# Designing a minibinder for a DUF465 protein

The target is a DUF465 domain-containing protein from Limisphaerales.

Target sequence: MNLKQQGLRLMDLHHPLLADFPEMREIILKLRSECGQFRKMYEEYHRIDDHICRIEEDLERASLEELEELKMRRVQLKDALYHQCFVAQHRSNQVAVAA

Starting binder sequence: SEIREVLSSFFSKYPRAYPFEERYEKFENEKDEKEAVLKLIRSAAEDHGKLSRRERKLLKKAEEGKLSDKEFLKFIRQAFLSLI

All structures and binding effects described here are computed predictions, not measurements.

## Step 1

Binder Arg16, in helix 2, grazes target Phe21, while Glu35 in helix 3 makes no lasting contact. Would Arg16→Lys + Glu35→Ala make the binder better?

Result: Probably not; predicted binding looks unchanged. Neither new residue holds on to the target, and there was probably little to lose. The starting design remains the parent, the best design so far, on which each step builds.

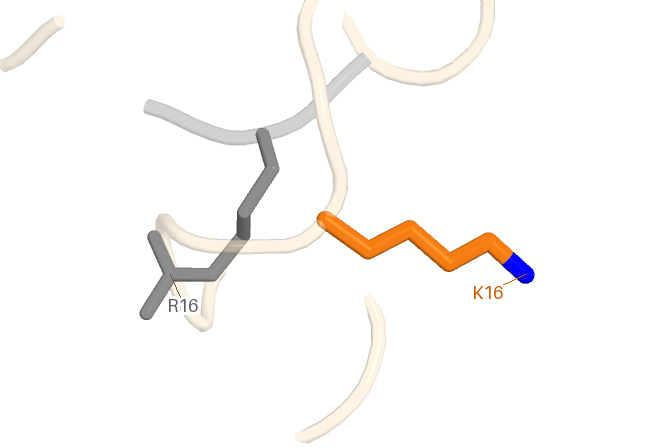
Arg16→Lys, with the old side chain gray and the new one orange; target residues, blue in these close-ups, are too distant to appear. Here and below, any dashes link polar atoms that lie close in one sampled model; only those that persist from model to model count as bonds in the text.

## Step 2

In binder helix 5, Arg77 forms a salt bridge with target Glu68, and Leu81 packs against target Glu68, Lys71 and Met72. Binder Ile84 rests on target Val75, and Arg54 brushes target Leu64. Does Arg54→Pro + Arg77→Leu + Leu81→Pro + Ile84→Val improve complementarity?

Result: No, predicted binding worsens, and the parent stays. Val84 keeps the old contacts, but Pro54 and Leu77 make none, and Pro81 misses target Glu68. The lost salt bridge may contribute, as may placing prolines in helices, since proline cannot donate a backbone hydrogen bond.

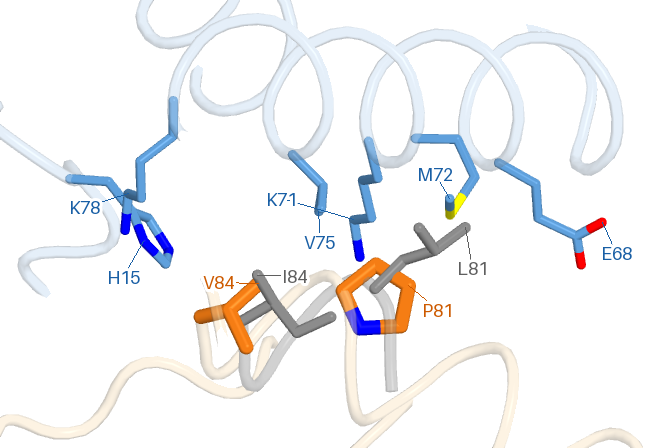
Leu81→Pro + Ile84→Val, with target Glu68, Lys71, Met72, Val75 and Lys78.

## Step 3

Binder Lys50, in a loop, hydrogen-bonds to the backbone of target Asp12 and His14 and lies against Leu13 and His15. Binder Pro15 grazes target Asp79, Arg53 is free, and Leu81 sits on target Glu68, Lys71 and Met72. Does Pro15→Lys + Lys50→Ser + Arg53→Lys + Leu81→Phe reduce binding?

Result: Yes, predicted binding falls sharply. Ser50 only skims target Leu13, apparently too short to reach the backbone, while Phe81 trades target Glu68 for Val75. The new lysines make only glancing contacts.

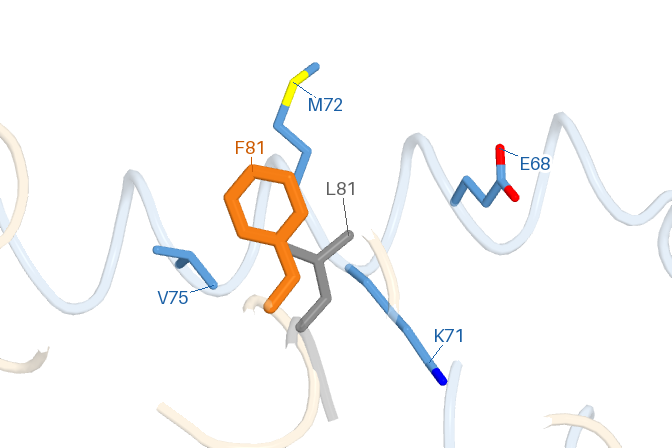
Leu81→Phe, with target Glu68, Lys71, Met72 and Val75.

## Step 4

Binder Lys50 grips the target's loop, and Leu81 supplies packing on its helix, plus a backbone hydrogen bond to target Arg74. Tighter or looser binding after Lys50→Met + Leu81→Tyr?

Result: Looser, by prediction. Met50 packs against target Asp12, Leu13 and His15 but lacks lysine's hydrogen-bonding amine. Tyr81 extends the packing to target Val75 and loses the Arg74 bond. Broader contact does not appear to offset the polar losses.

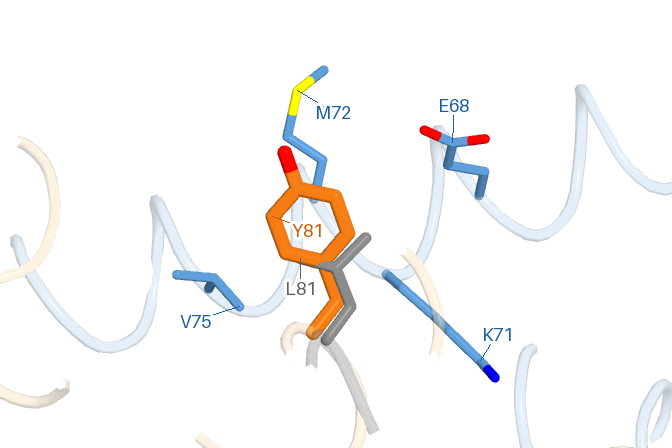
Leu81→Tyr, with target Glu68, Lys71, Met72 and Val75.

## Step 5

Again the parent offers Lys50, bonded to the target's loop backbone, and Leu81, packed around target Lys71 and Met72. Does Lys50→His + Leu81→Tyr favour binding or disfavour it?

Result: The prediction strongly disfavours it. His50 hydrogen-bonds to target His15 and the His14 backbone but misses Asp12 and Leu13, and Tyr81 now misses target Glu68. Only position 50 differs from step 4, so histidine seems less suitable than methionine here, despite its hydrogen bonds.

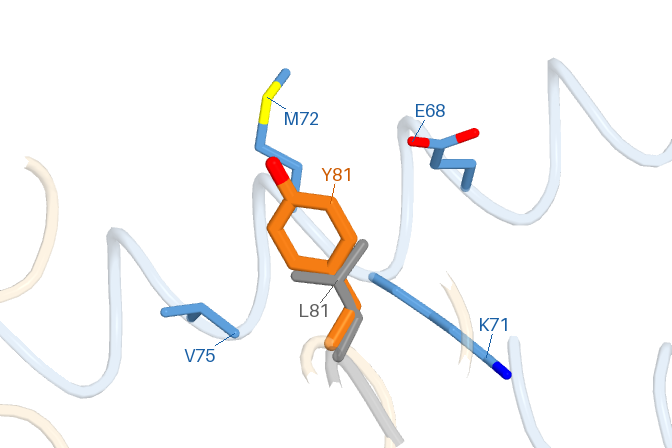
Leu81→Tyr, with target residues Glu68, Lys71, Met72 and Val75.

## Step 6

Binder Tyr14 rests on target Val75. Binder Glu55 forms a salt bridge with target Lys71, Ser82 hydrogen-bonds to the same lysine, and Gln78 brushes that helix. Does Tyr14→Arg + Glu55→Asp + Gln78→Ser + Ser82→Asp compromise binding relative to the parent?

Result: No, it is predicted to match the parent, which is retained. The shorter Asp55 loses its salt bridge, and Ser78 makes no steady contact. However, Asp82 pairs with target Lys71 and Arg74, despite nearby Glu56, and Arg14 pairs with target Asp79. Gains and losses may cancel.

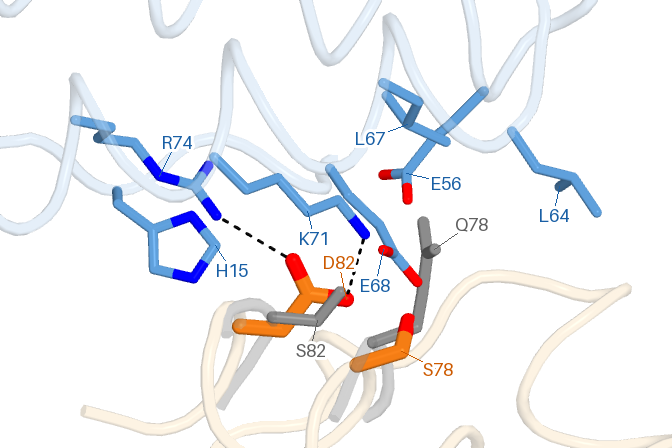
Ser82→Asp + Gln78→Ser, with target His15, Glu56, Leu64, Lys71 and Arg74.

## Step 7

Binder Ser52 touches target Glu56, while neighbouring Arg53 is free. Binder Glu55 pairs with target Lys71, which Leu81 also packs against. Would Ser52→Gly + Arg53→Leu + Glu55→Leu + Leu81→His make the binder better?

Result: Probably not; predicted binding looks far worse. The binder has no reliable placement, so its new contacts cannot be read. Removing a charge partner for target Lys71 while making position 81 more polar is a plausible cause.

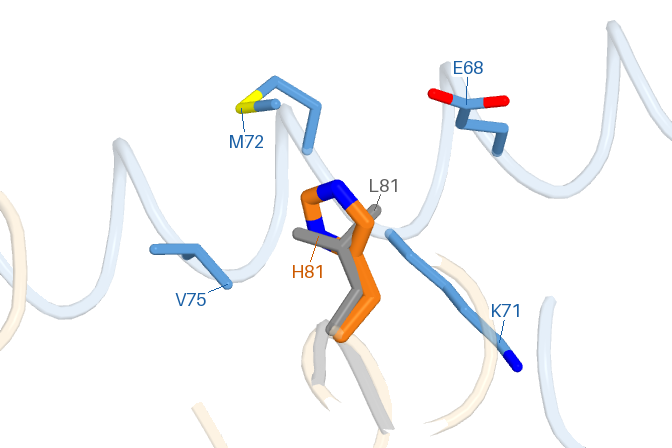
Leu81→His, with the variant laid onto the earlier design's pose beside target Glu68, Lys71, Met72 and Val75.

## Step 8

Binder Lys50 bonds to the backbone of target Asp12 and His14, and Arg77 pairs with target Glu68. Does Lys50→Glu + Arg77→Tyr improve complementarity?

Result: No, modelled binding worsens. Glu50 touches only target Met11, and Tyr77 packs on target Glu68 and Met72 without a salt bridge. A carboxylate cannot donate hydrogen bonds to backbone carbonyls, and both positions probably benefit from positive charge, though neither is tested alone.

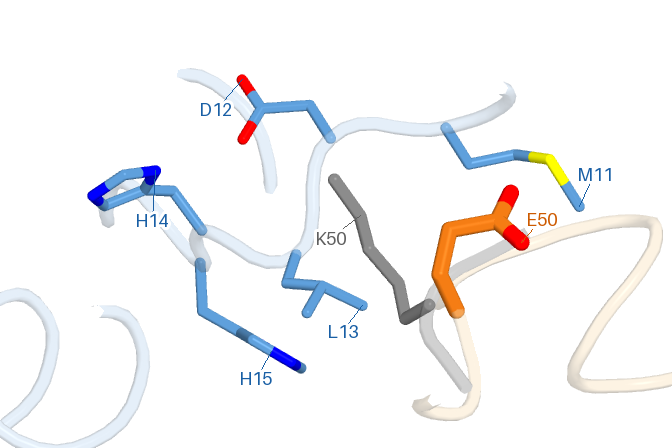
Lys50→Glu, with the target loop from Met11 to His15.

## Step 9

Binder Glu55, in helix 4, pairs with target Lys71 but also lies near target Glu56. Binder Leu81 covers target Lys71 and Met72. Does Glu55→Arg + Leu81→Asn reduce binding?

Result: Yes, predicted binding drops steeply, and the complex has no dependable arrangement. Arginine might repel target Lys71, while asparagine offers little nonpolar surface for Met72.

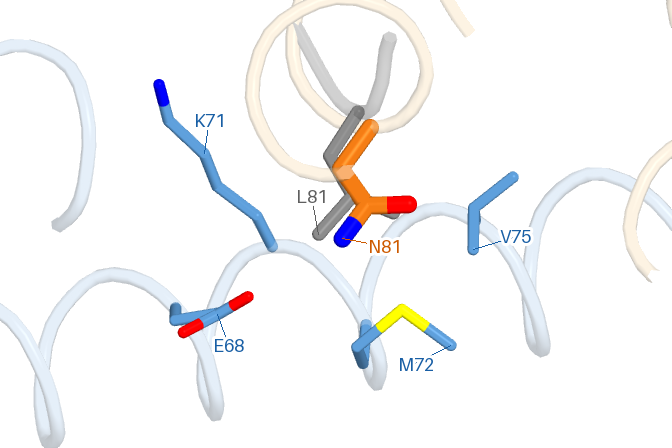
Leu81→Asn, with target Glu68, Lys71, Met72 and Val75.

## Step 10

Beside binder Leu81 and its packing on target Glu68, Lys71 and Met72, Ser82 hydrogen-bonds to target Lys71 and, through its backbone, His15. Tighter or looser binding after Leu81→Asp + Ser82→Tyr?

Result: Much looser, by prediction, with the binder's position uncertain. Aspartate would put a negative charge near target Glu68 and nonpolar Met72, and tyrosine may be too bulky for serine's space.

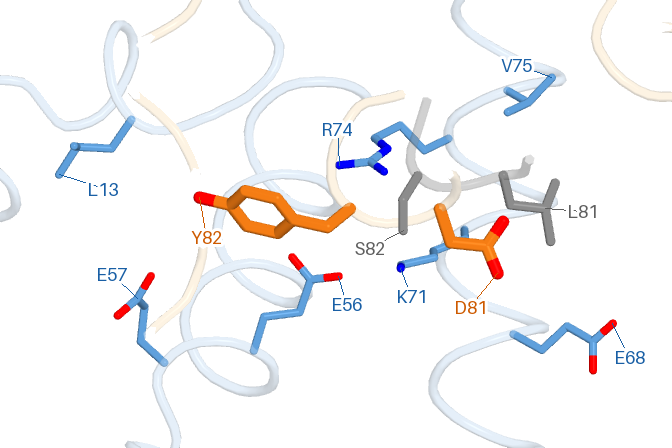
Leu81→Asp + Ser82→Tyr, with target Leu13, Glu56, Glu68, Lys71 and Arg74.

## Step 11

Three residues of binder helix 5 meet target Lys71: Gln78 lightly, Leu81 by packing and Ser82 by a hydrogen bond. Binder Arg53 has no partner. Does Arg53→Ile + Gln78→His + Leu81→Met + Ser82→Val favour binding or disfavour it?

Result: The prediction disfavours it heavily, and the binder shifts. His78 gains a hydrogen bond to target Lys71, but Val82, lacking a hydroxyl, loses one. Met81 packs only on target Met72 and Val75, and Ile53 stays free. Nonpolar character alone may not be enough at position 81, though the other substitutions cloud this inference.

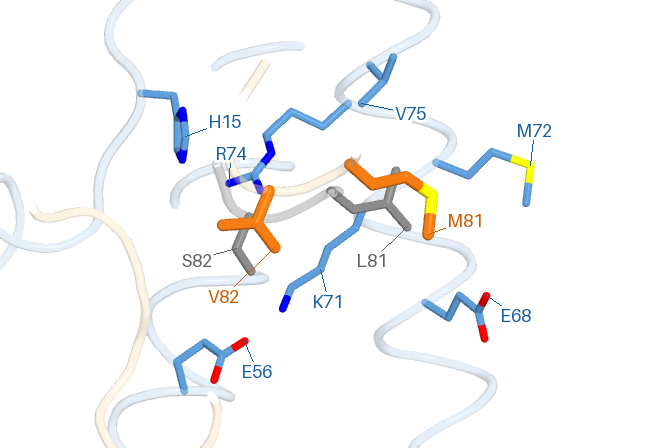
Leu81→Met + Ser82→Val, with target His15, Lys71, Met72 and Val75.

## Step 12

Binder Arg16 makes only glancing contact with target Phe21, and Asp32, in a loop, makes none. Does Arg16→Ser + Asp32→Gly compromise binding relative to the parent?

Result: No, it is a predicted improvement, and this design becomes the parent. Ser16 hydrogen-bonds to target Asp79 through both backbone and side chain, and binder Pro15 now packs against that aspartate. A small hydroxyl side chain may let the carboxylate approach the start of helix 2, which lysine did not achieve in step 1. Gly32 makes no contact but could contribute indirectly.

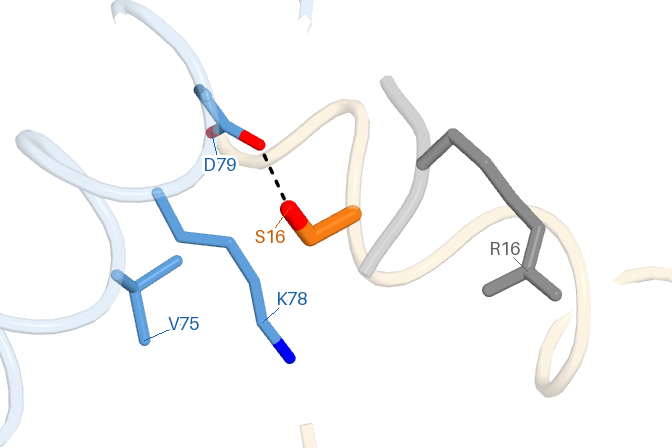
Arg16→Ser, with the old binder laid onto the new pose beside target Val75, Lys78 and Asp79.

## Step 13

Binder Glu46, in helix 3, grazes target Leu8, and Arg54, in helix 4, grazes target Leu64. Would Glu46→Arg + Arg54→Glu make the binder better?

Result: Probably not; predicted binding looks unchanged, so the step 12 parent stays. Neither new residue contacts the target steadily, suggesting that these charge reversals are too peripheral to matter.

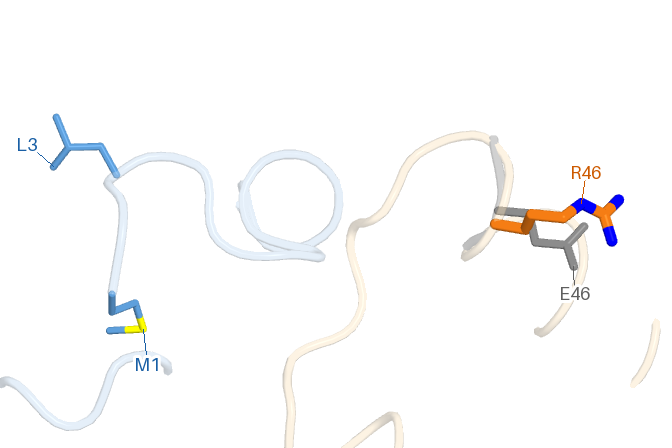
Glu46→Arg, with target Met1 and Leu3.

## Step 14

Binder Ser52, in a loop, sits against target Glu56, while Arg42 in helix 3 has no partner. Does Arg42→Glu + Ser52→Phe improve complementarity?

Result: No, predicted binding worsens greatly. Phe52 packs on target Leu13 and Glu56, and binder Arg54 gains a salt bridge to that glutamate, but Leu81 loses target Glu68. These contacts do not readily explain so large a drop. The ring may crowd the site, or Glu42, still without a partner, may act indirectly.

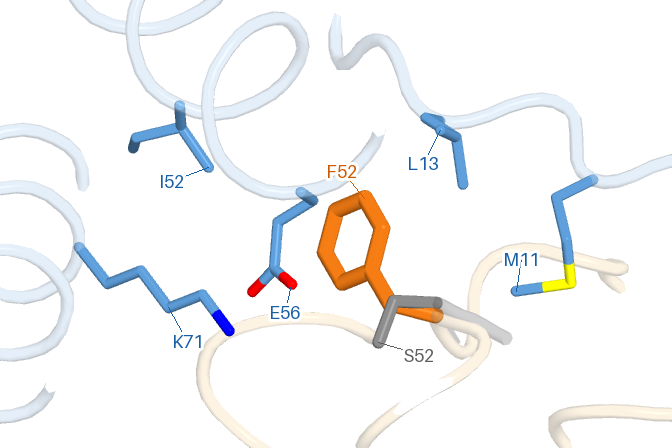
Ser52→Phe, with target Met11, Leu13, Ile52, Glu56 and Lys71.

## Step 15

Binder Tyr14 and the terminal Ile84 both rest on target Val75, and Ile84 also bonds through its backbone to target Lys78. Binder Val37 and Asp69 have no target contacts. Does Tyr14→Phe + Val37→Ala + Asp69→Glu + Ile84→Leu reduce binding?

Result: No, predicted binding increases, and all four substitutions pass into the new parent. Phe14 spreads across target Met72, Val75 and Gln76, Leu84 keeps the old contacts, and Ala37 and Glu69 remain free. Binder Gln78 settles against target Leu64 and Leu67, although Leu81 loses its bond to target Arg74 and Lys50 its packing on target His15. Dropping tyrosine's hydroxyl may suit this largely nonpolar patch, but no single substitution can be credited.

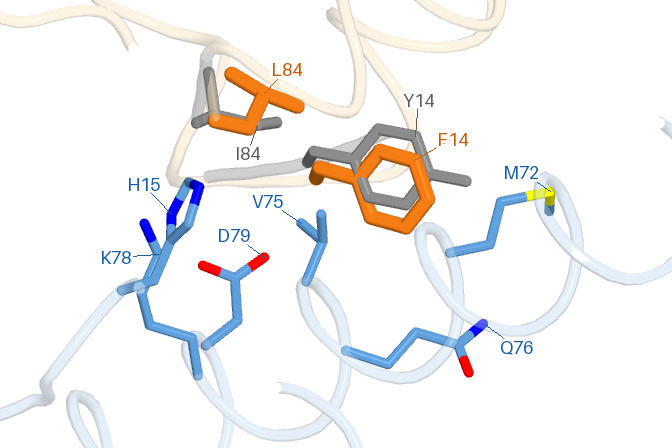
Tyr14→Phe + Ile84→Leu, with target Met72, Val75, Gln76 and Lys78.

## Step 16

Neither binder Leu58, in helix 4, nor Ser68, in a loop, has a lasting target contact. Tighter or looser binding after Leu58→Asp + Ser68→Thr?

Result: Neither, really, according to the prediction. Both replacements also stay clear of the target, which probably explains the tolerance. The step 15 parent is kept.

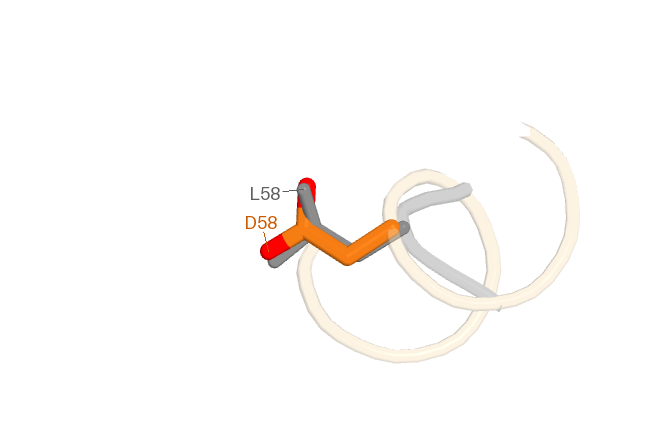
Leu58→Asp, with no target residue near enough to draw.

## Step 17

Binder Phe14 covers target Met72, Val75 and Gln76, Leu51 skims target Met11 and Leu13, and Arg77 pairs with target Glu68. Binder Gln78 hydrogen-bonds to target Lys71 and the Leu64 backbone. Does Phe14→Ile + Leu51→Tyr + Arg77→Asn + Gln78→Ile favour binding or disfavour it?

Result: The prediction strongly disfavours it. Ile14 loses contact, and Tyr51 merely brushes target Leu13. Asn77 makes a hydrogen bond in place of the salt bridge, while Ile78 packs but loses both hydrogen bonds. These losses probably add up, even though binder Lys74 now pairs with target Glu68.

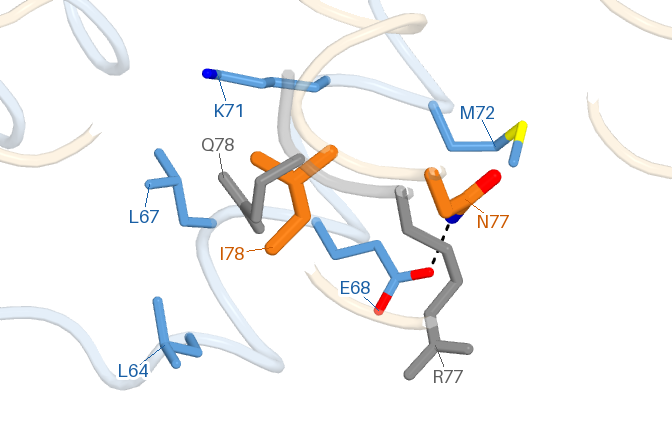
Gln78→Ile + Arg77→Asn, with target Leu64, Leu67, Glu68, Lys71 and Met72.

## What the predictions favour

The best design comes from step 15 and carries Tyr14→Phe + Arg16→Ser + Asp32→Gly + Val37→Ala + Asp69→Glu + Ile84→Leu.

Final binder sequence: SEIREVLSSFFSKFPSAYPFEERYEKFENEKGEKEAALKLIRSAAEDHGKLSRRERKLLKKAEEGKLSEKEFLKFIRQAFLSLL

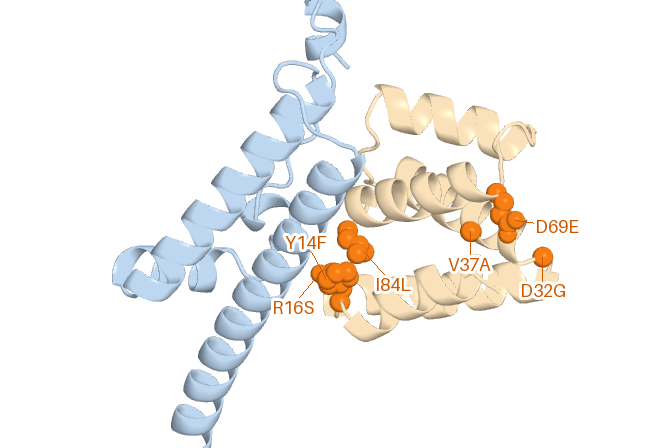
The final complex, with the target pale blue, the binder pale orange and side chains that differ from the start as orange spheres.

Because substitutions come in groups, preferences at single positions are inferences. Along the target helix from Leu64 to Asp79, the predictions favour nonpolar packing around Met72 and Val75, supplied by binder Leu81, Phe14 and Leu84. Every design that replaces Leu81 fares worse, whether with a polar, aromatic or other nonpolar residue.

Around this packing, they favour well-placed polar partners: binder Ser16 for target Asp79, Arg77 for target Glu68, and Glu55, Gln78 and Ser82 for target Lys71. That last network can be rearranged, as the design with Asp82 suggests. The target's loop around Leu13 and His14 appears to suit binder Lys50, a long, positive hydrogen-bond donor.

The predictions argue against replacing Leu81, removing the positive charge at binder positions 50 or 77, adding a bulky ring at 52 or 82, and trading polar bonds for extra packing alone.